Side-chain replacements in a minibinder against an acetyltransferase

An aspartate at the end of a strand is the one charged side chain in the opening stretch of the target, apart from a lysine and a histidine near its start. The target is an acetyltransferase from Eubacteriales, and the binder is a 66-residue miniprotein. All structures and effects described here come from a structural model, so they are plausible predictions that no experiment has checked.

Target sequence: MHVGKGCFINYNCTFLDVSPITLGDEVWIGANVTFATPNHPFLPNERLPKEYPDGYHDLEYSEPIIVNDRCWICSSATICGGVTIGENSIIAAGAVVTEDIPANSIAAGVPAKVLRKIDEDDRMDVWEAYLKNEKPMSIREKRKIEKQL

Starting binder sequence: GRQFDVKASPDEVEFFDKDGNLMAIALKVPNDDPDRVAAEITVAQDAVITGEQLQEAFDIAKEVFR

Co-folded model of the target and the binder:
């Protein structure tokens, strides 16, 4: 396992490092996130325990996970083995990521799909609003208004 | 290590902060590569850890499970 600088990991996260899990710099991980590198063959007669020349056991394999810099993995997401998540991307709460996610993207759902790119229209100016004692407009509200126009 | 007080056994490491709070648990897990130690690291239920703490916990577990 390799973890970059400036990462934060919240409650009940599990890292199944059977193959390497790599977190880049400034990766934020919410609560109850699972990184699951191990897997089994799909055919029951291949994965189930039986006698092999080296003893009685099942069959397992694993694939690495790469989370690139400045990703935000929201609470209760599951990241499957063999997945690379590109930099600056957001994985929505409760998503199950089974395929690569490109950089600068928001992905959500089960299985996770890219919803859209993250761009400058996502700017909220929260600090500026705070200095003015104002509530910043949420991304959801901002995107809703723009689509209506 | 520097970030944690540890309680170690051949297949489990418990990681505590300076106040004695449980921060993480590492379990030795099977793998088919004899040159690689595999571990499962779980952050404790009411703990938040830094990337440096996660890296140190994994490095300690890897050494203990070797």
């Amino acid at each position: 396992m390799h973890v970059g600088k400036g990462c934060f990991i919240n409650y009940n996260c599990t890292f199944l490092d059977v193959s390497p899990i790599t977190l880049g710099d400034e990766v934020w991980i919410g609560a109850n996130v699972t990184f699951a590198t191990p897997n089994h063959p799909f055919l029951p007669n291949e994965r189930l325990p039986k006698e092999y020349p080296d003893g009685y056991h099942d069959l397992e394999y694993s694939e690495p996970i790469i989370v690139n810099d400045r990703c935000w993995i929201c609470s209760s997401a599951t990241i499957c083995g063999g997945v690379t998540i590109g930099e600056n991307s957001i994985i929505a709460a409760g998503a199950v990521v089974t395929e690569d996610i490109p950089a600068n993207s928001i992905a959500a759902g089960v299985p996770a799909k890219v919803l859209r790119k993250i761009d400058e229209d996502d700017r909220m100016d929260v600090w500026e609003a705070y200095l003015k004692n104002e509530k910043p407009m949420s991304i959801r509200e901002k995107r809703k208004i723009e689509k209506q126009l | 290590g520097r970030q944690f007080d540890v309680k170690a056994s051949p297949d489990e490491v418990e990681f505590f902060d300076k106040d004695g709070n449980l921060m993480a648990i590492a379990l030795k897990v099977p793998n088919d590569d004899p040159d690689r130690v595999a571990a499962e690291i779980t952050v404790a239920q009411d703990a938040v850890i830094t990337g440096e703490q996660l890296q140190e916990a994994f490095d300690i577990a890897k050494e203990v499970f070797r």

The binder lays its fourth strand and the following loop along target residues 7 to 17, with its helix alongside. Each trial alters the binder and is compared with the parent sequence, meaning the best design so far.

Trial 1. Val6, in the binder's first strand, makes no lasting contact with the target. What does Val6 to Thr do?

Prediction: The replacement is predicted to be neutral. Threonine also stays clear of the target, and its similar branched shape probably suits the strand.

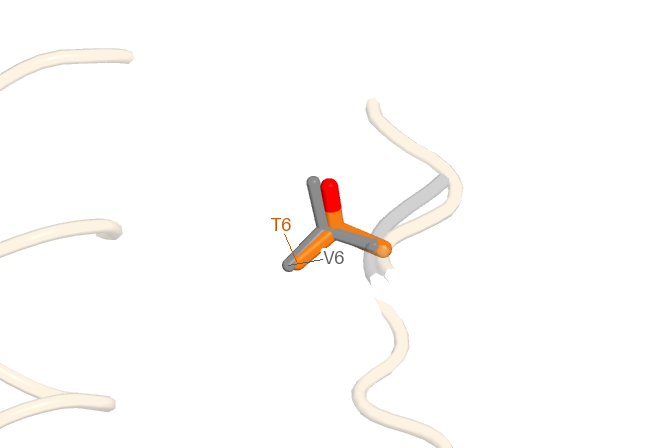
Val6 to Thr, with no target residue near enough to draw; close-ups show old side chains in gray, new ones in orange and target residues in blue. In every panel, a dashed line is a polar contact in that particular model; the description keeps to bonds found in a majority of the models.

Trial 2. Ala44, in the loop after the fourth strand, shares a backbone hydrogen bond with target Asn12. How does Ala44 to Leu fare?

Prediction: Predicted binding is much weaker. The bond is lost and leucine only grazes target Tyr11 and Asn12. New contacts from binder Phe58 and Lys62 do not compensate. The larger side chain may push the loop out of position.

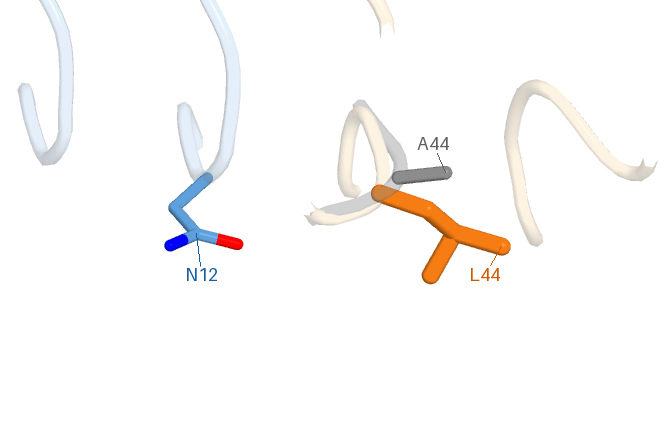
Ala44 to Leu, beside target Asn12.

Trial 3. Arg36, in a loop, forms a salt bridge with target Asp17, bonds to the backbone of Asp17 and Val18, and rests against Ser19 and Pro20. Leu54, in the helix, nestles among target Met1, Val3, Ile9 and Phe15. What follows from Arg36 to Met with Leu54 to Ser?

Prediction: The pair is predicted to be strongly deleterious, and the binder can no longer be placed reliably. Methionine lacks the charge and serine cannot fill a hydrophobic patch, so either could be responsible.

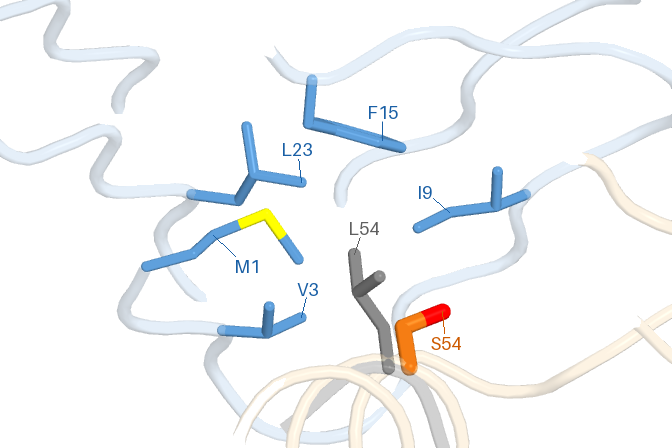
Leu54 to Ser, with target Met1, Val3, Ile9, Phe15 and Leu23.

Trial 4. Lys62, late in the helix, has no regular partner on the target. What is the effect of Lys62 to Tyr?

Prediction: This variant is a better predicted binder and becomes the parent sequence. Tyrosine hydrogen-bonds to target Asp17 and the backbone of Met1, and lies against Asp17. The backbone of binder Ala39 gains a further bond to Asp17, and binder Phe58 reaches target Phe15. A rigid ring tipped with a hydroxyl probably secures this end of the site better than a flexible lysine.

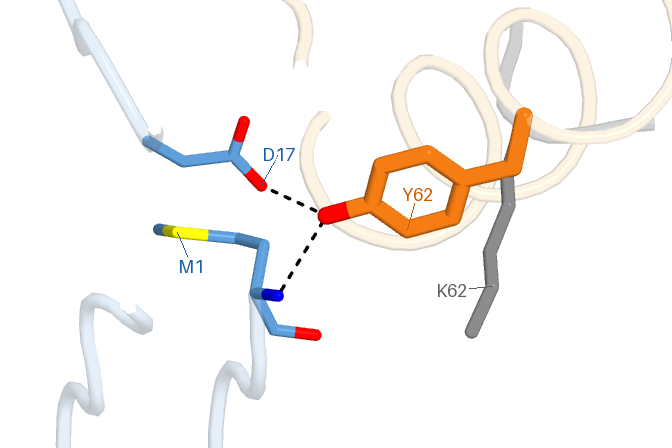
Lys62 to Tyr, with target Met1 and Asp17.

Trial 5. Val43, in the fourth strand, pairs with the backbone of target Asn12 and Cys13 and touches Tyr11. Ala47, in the next loop, pairs with the backbone of Tyr11. What happens with Val43 to Pro plus Ala47 to Leu?

Prediction: Together they are expected to hurt badly, leaving no dependable binding position. Proline has no amide hydrogen to donate and probably interrupts the strand pairing, though the added bulk at 47 may contribute.

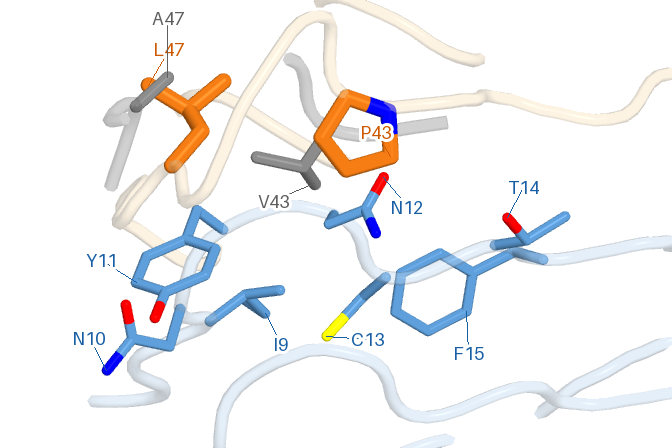
Val43 to Pro and Ala47 to Leu, overlaid on the parent's pose, with target residues Ile9 through Phe15.

Trial 6. Val48, in the same loop, leans on target Phe8 and Asn10. How does Val48 to Ala compare?

Prediction: Predicted binding is essentially unchanged, and the parent sequence stays. Alanine still meets Phe8 but no longer Asn10, suggesting that the latter contact adds little.

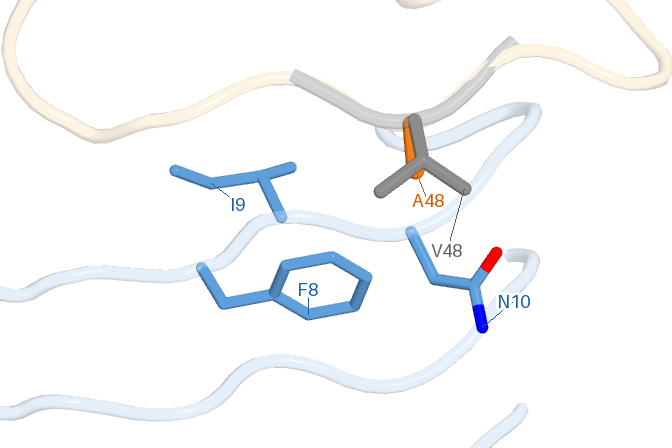
Val48 to Ala, with target Phe8, Ile9 and Asn10.

Trial 7. Phe58, in the helix, sits against target Met1, Phe15 and Asp17. What does Phe58 to Glu do?

Prediction: The result is a far poorer predicted binder. Glutamate touches Met1 and bonds to its backbone, but leaves Phe15 and brings a negative charge close to Asp17. Binder Arg36, Ala39 and Gln55 also lose contacts. Charge repulsion and the missing ring are both likely causes.

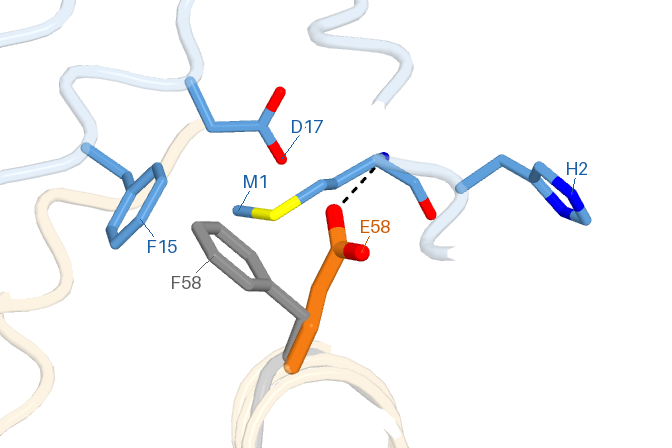
Phe58 to Glu, with target Met1, His2, Phe15 and Asp17.

Trial 8. Pro30, in a loop, just brushes target Val18 and Glu60, while Arg36 holds its salt bridge and backbone bonds around Asp17. What comes of Pro30 to Leu with Arg36 to Tyr?

Prediction: Predicted binding is weaker. Leucine only grazes Glu60. Tyrosine covers target Asp17 through Pro20 and hydrogen-bonds to Asp17, but the salt bridge and backbone bonds are gone, and binder Ala39 and Tyr62 loosen their hold on Asp17. Losing arginine is the likelier cause, although the trial does not separate the two.

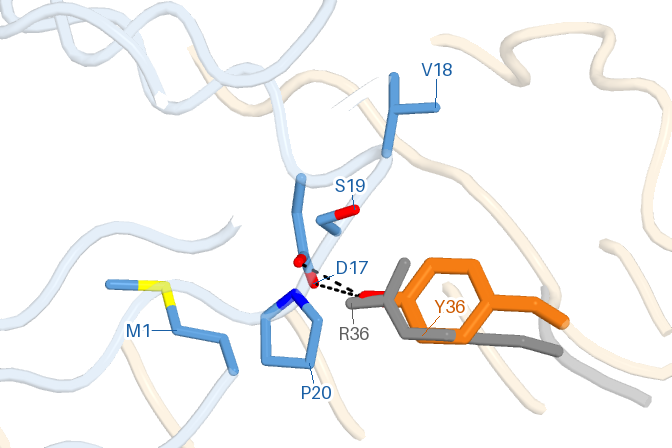
Arg36 to Tyr, with target Met1, Asp17, Val18, Ser19 and Pro20.

Trial 9. The binder's Asp19 lies in a loop with no persistent target contact. How does Asp19 to Ala turn out?

Prediction: A neutral effect is predicted, and the replacement is not kept. Alanine makes no contact either, so this charge appears irrelevant to the interface.

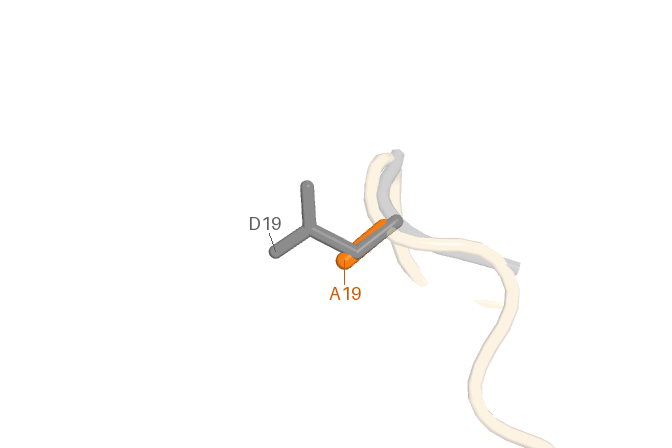
Asp19 to Ala, with no target residue in drawing range.

Trial 10. Pro30 has only its faint contact with target Val18 and Glu60. What does Pro30 to Arg do?

Prediction: It is expected neither to help nor to hurt, so proline stays. Arginine forms a salt bridge with target Asp58, but an ion pair at the edge of an interface may gain little over contact with water.

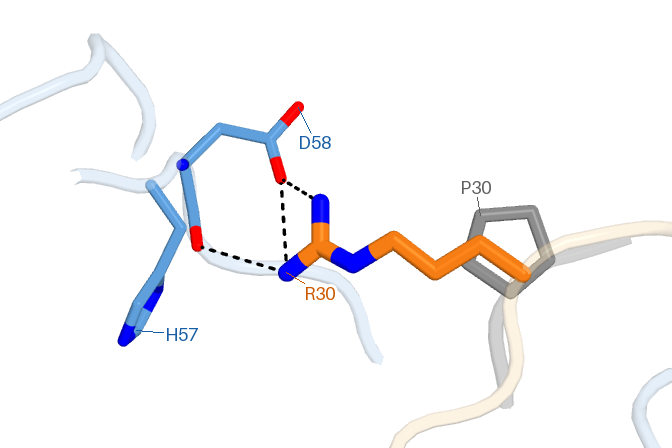
Pro30 to Arg, with target His57 and Asp58.

Trial 11. Ile49, in the loop before the helix, meets target Ile9 with both a backbone hydrogen bond and its side chain. What about Ile49 to Leu?

Prediction: The variant is about as good a predicted binder as the parent, which is retained. Leucine keeps the backbone bond but loses the side-chain contact, while binder Gln45 gains a hydrogen bond to target Asn12. The exact hydrophobic shape seems to matter little here.

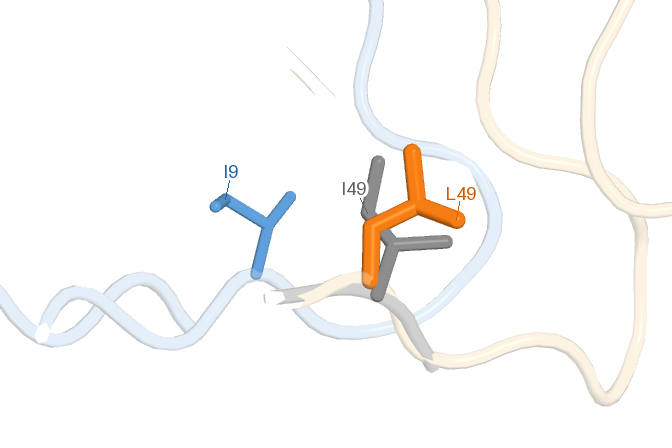
Ile49 to Leu, beside target Ile9.

Trial 12. Asp46, in that loop, skims target Tyr11, and Ile49 lies against target Ile9. What results from Asp46 to Arg with Ile49 to Lys?

Prediction: Predicted binding is far weaker, with no trustworthy arrangement of the complex. Lysine would put a charge beside hydrophobic Ile9, a plausible cause, but the charge reversal at 46 could also disturb the loop.

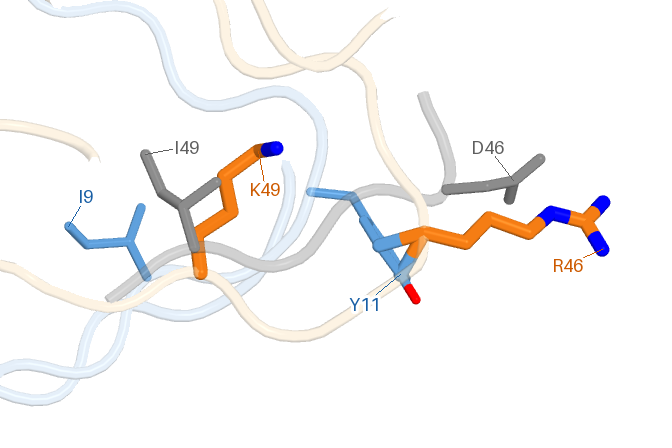
Asp46 to Arg and Ile49 to Lys, with target Ile9 and Tyr11.

Trial 13. Ile41, in the fourth strand, pairs through its backbone with target Phe15. How does Ile41 to Leu fare?

Prediction: The replacement is predicted to be neutral and is set aside. The pairing survives, probably because leucine also fits a strand, although binder Ala39 loses its extra bond to target Asp17.

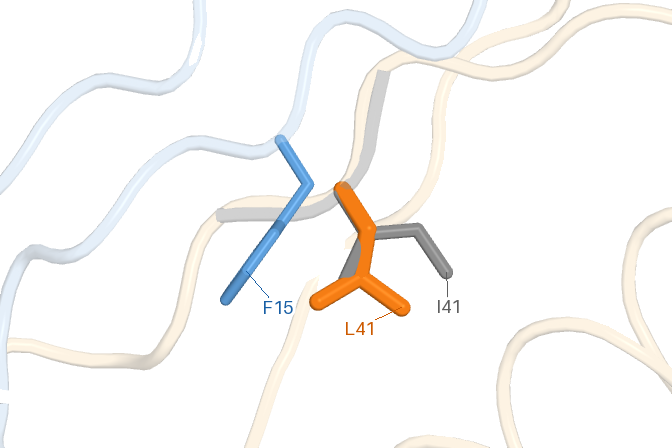
Ile41 to Leu, beside target Phe15.

Trial 14. Gly51, at the start of the helix, makes a backbone hydrogen bond with target Cys7. What is the effect of Gly51 to Met?

Prediction: This single replacement is expected to hurt severely, and the model finds no convincing placement for the binder. The two backbones probably come too close here to admit a long side chain.

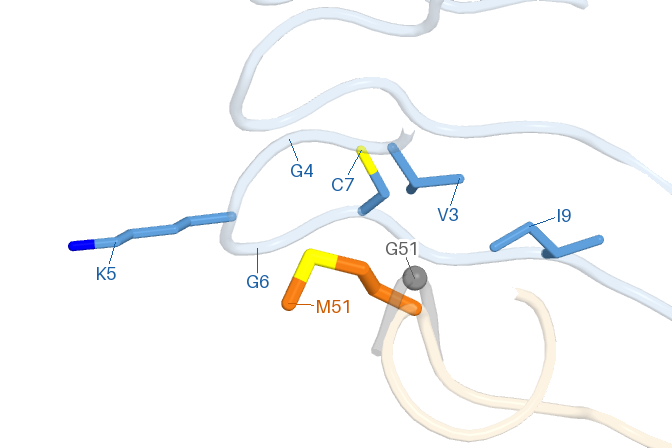
Gly51 to Met, with target Val3, Gly4, Lys5, Gly6, Cys7 and Ile9.

Trial 15. Ala39, in the fourth strand, uses its backbone to bond with both the backbone and side chain of target Asp17. Thr50, just before the helix, lightly touches target Cys7 and Ile9. What follows from Ala39 to Gly with Thr50 to Leu?

Prediction: The combination is predicted to be highly deleterious. Glycine keeps only the backbone pairing, and leucine merely brushes target Cys7, Phe8 and Ile9. Binder Val48 picks up target Tyr11, but binder Val43, Ile49 and Gln55 lose side-chain contacts. Glycine may loosen the strand, or leucine may remove a helix cap that threonine often supplies.

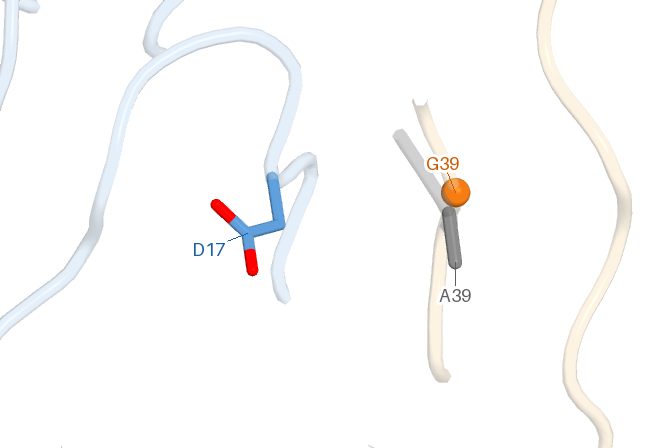
Ala39 to Gly, beside target Asp17.

Trial 16. Arg36 and Tyr62 both engage target Asp17, and also bond to nearby target backbone. What happens with Arg36 to Thr plus Tyr62 to Asn?

Prediction: This is a much poorer predicted binder. Neither new residue keeps hold of the target, and binder Ala39 loses its extra bond to Asp17. Both side chains are polar but apparently too short, and their separate effects are unknown.

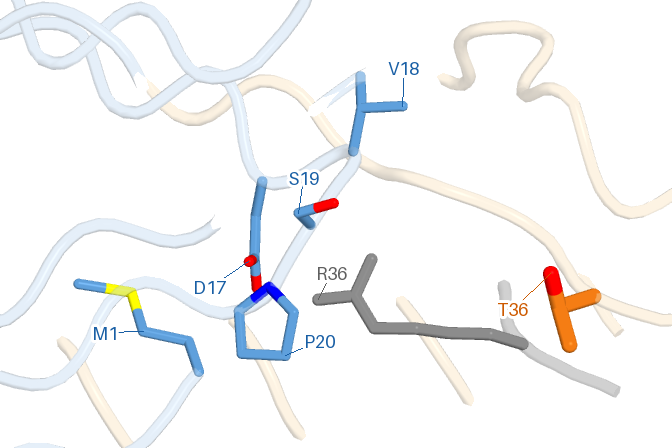
Arg36 to Thr, with target Met1, Asp17, Val18, Ser19 and Pro20.

Trial 17. Ala47 pairs with the backbone of target Tyr11, and Phe58 covers target Met1, Phe15 and Asp17. How do Ala47 to Met and Phe58 to Arg fare together?

Prediction: Predicted binding is much weaker, and the binder's position becomes uncertain. Arginine could complement Asp17, but like glutamate it puts a charge where a ring met hydrophobic residues. Methionine at 47 may instead, or also, crowd the loop.

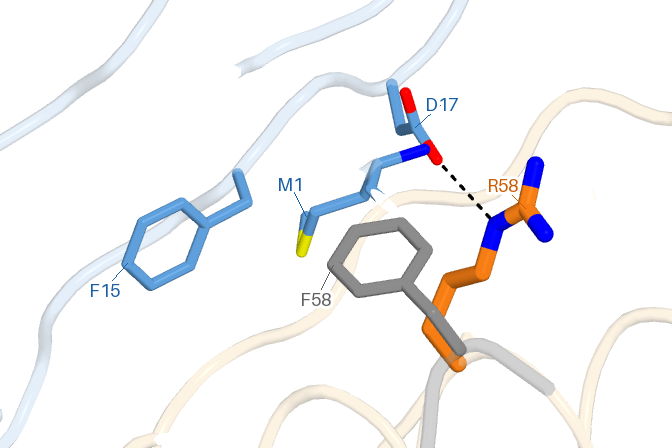
Phe58 to Arg, with target Met1, Phe15 and Asp17.

Trial 18. Ile25, in the third strand, has no stable contact with the target, and Ile41 pairs with the backbone of target Phe15. What comes of Ile25 to Thr with Ile41 to Val?

Prediction: The pair is predicted to be beneficial and is carried forward. Threonine remains off the interface and valine keeps the same pairing, so the contacts do not explain the gain, and neither replacement can be credited alone.

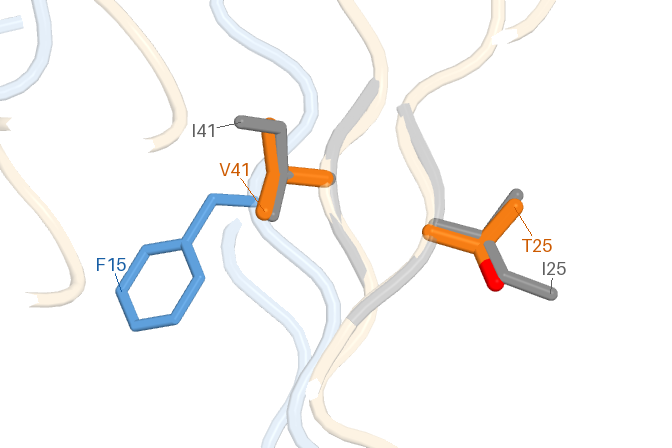
Ile25 to Thr and Ile41 to Val, with target Phe15.

The best design overall combines Lys62 to Tyr, Ile25 to Thr and Ile41 to Val. It is a far better predicted binder than the start, with a confidently modelled interface.

Final binder sequence: GRQFDVKASPDEVEFFDKDGNLMATALKVPNDDPDRVAAEVTVAQDAVITGEQLQEAFDIAYEVFR

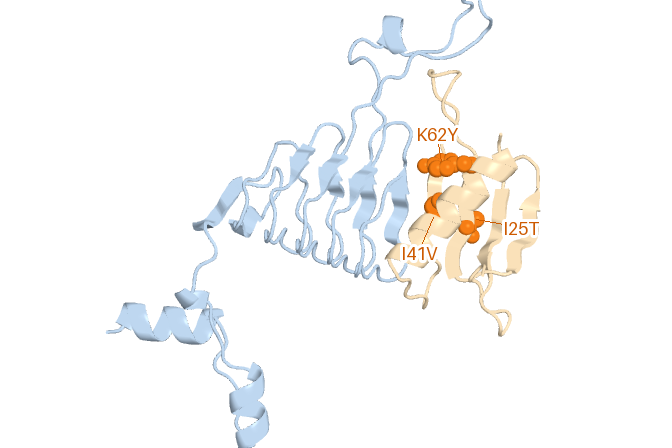
The final complex, with the target in pale blue, the binder in pale orange and side chains that differ from the start as orange spheres.

For this target, the predictions favor continuous backbone pairing along its residues 7 to 17, supplied by binder positions 39, 41, 43, 47, 49 and 51. They favor glycine at 51 and a small residue at 44, and probably at 47. Positions 41 and 49 accept similar aliphatic side chains, and 48 can shrink to alanine.

The modelled interface also favors hydrophobic cover for target Met1, Val3, Ile9 and Phe15, from binder Leu54 and Phe58. Around target Asp17 it favors long hydrogen-bond donors, namely Tyr62 and probably Arg36. The features to avoid, several seen only in paired replacements, are charges at 49 or 58, a small polar residue at 54, proline or glycine in the pairing strand, bulk at 44 or 51, and short side chains at 36 and 62.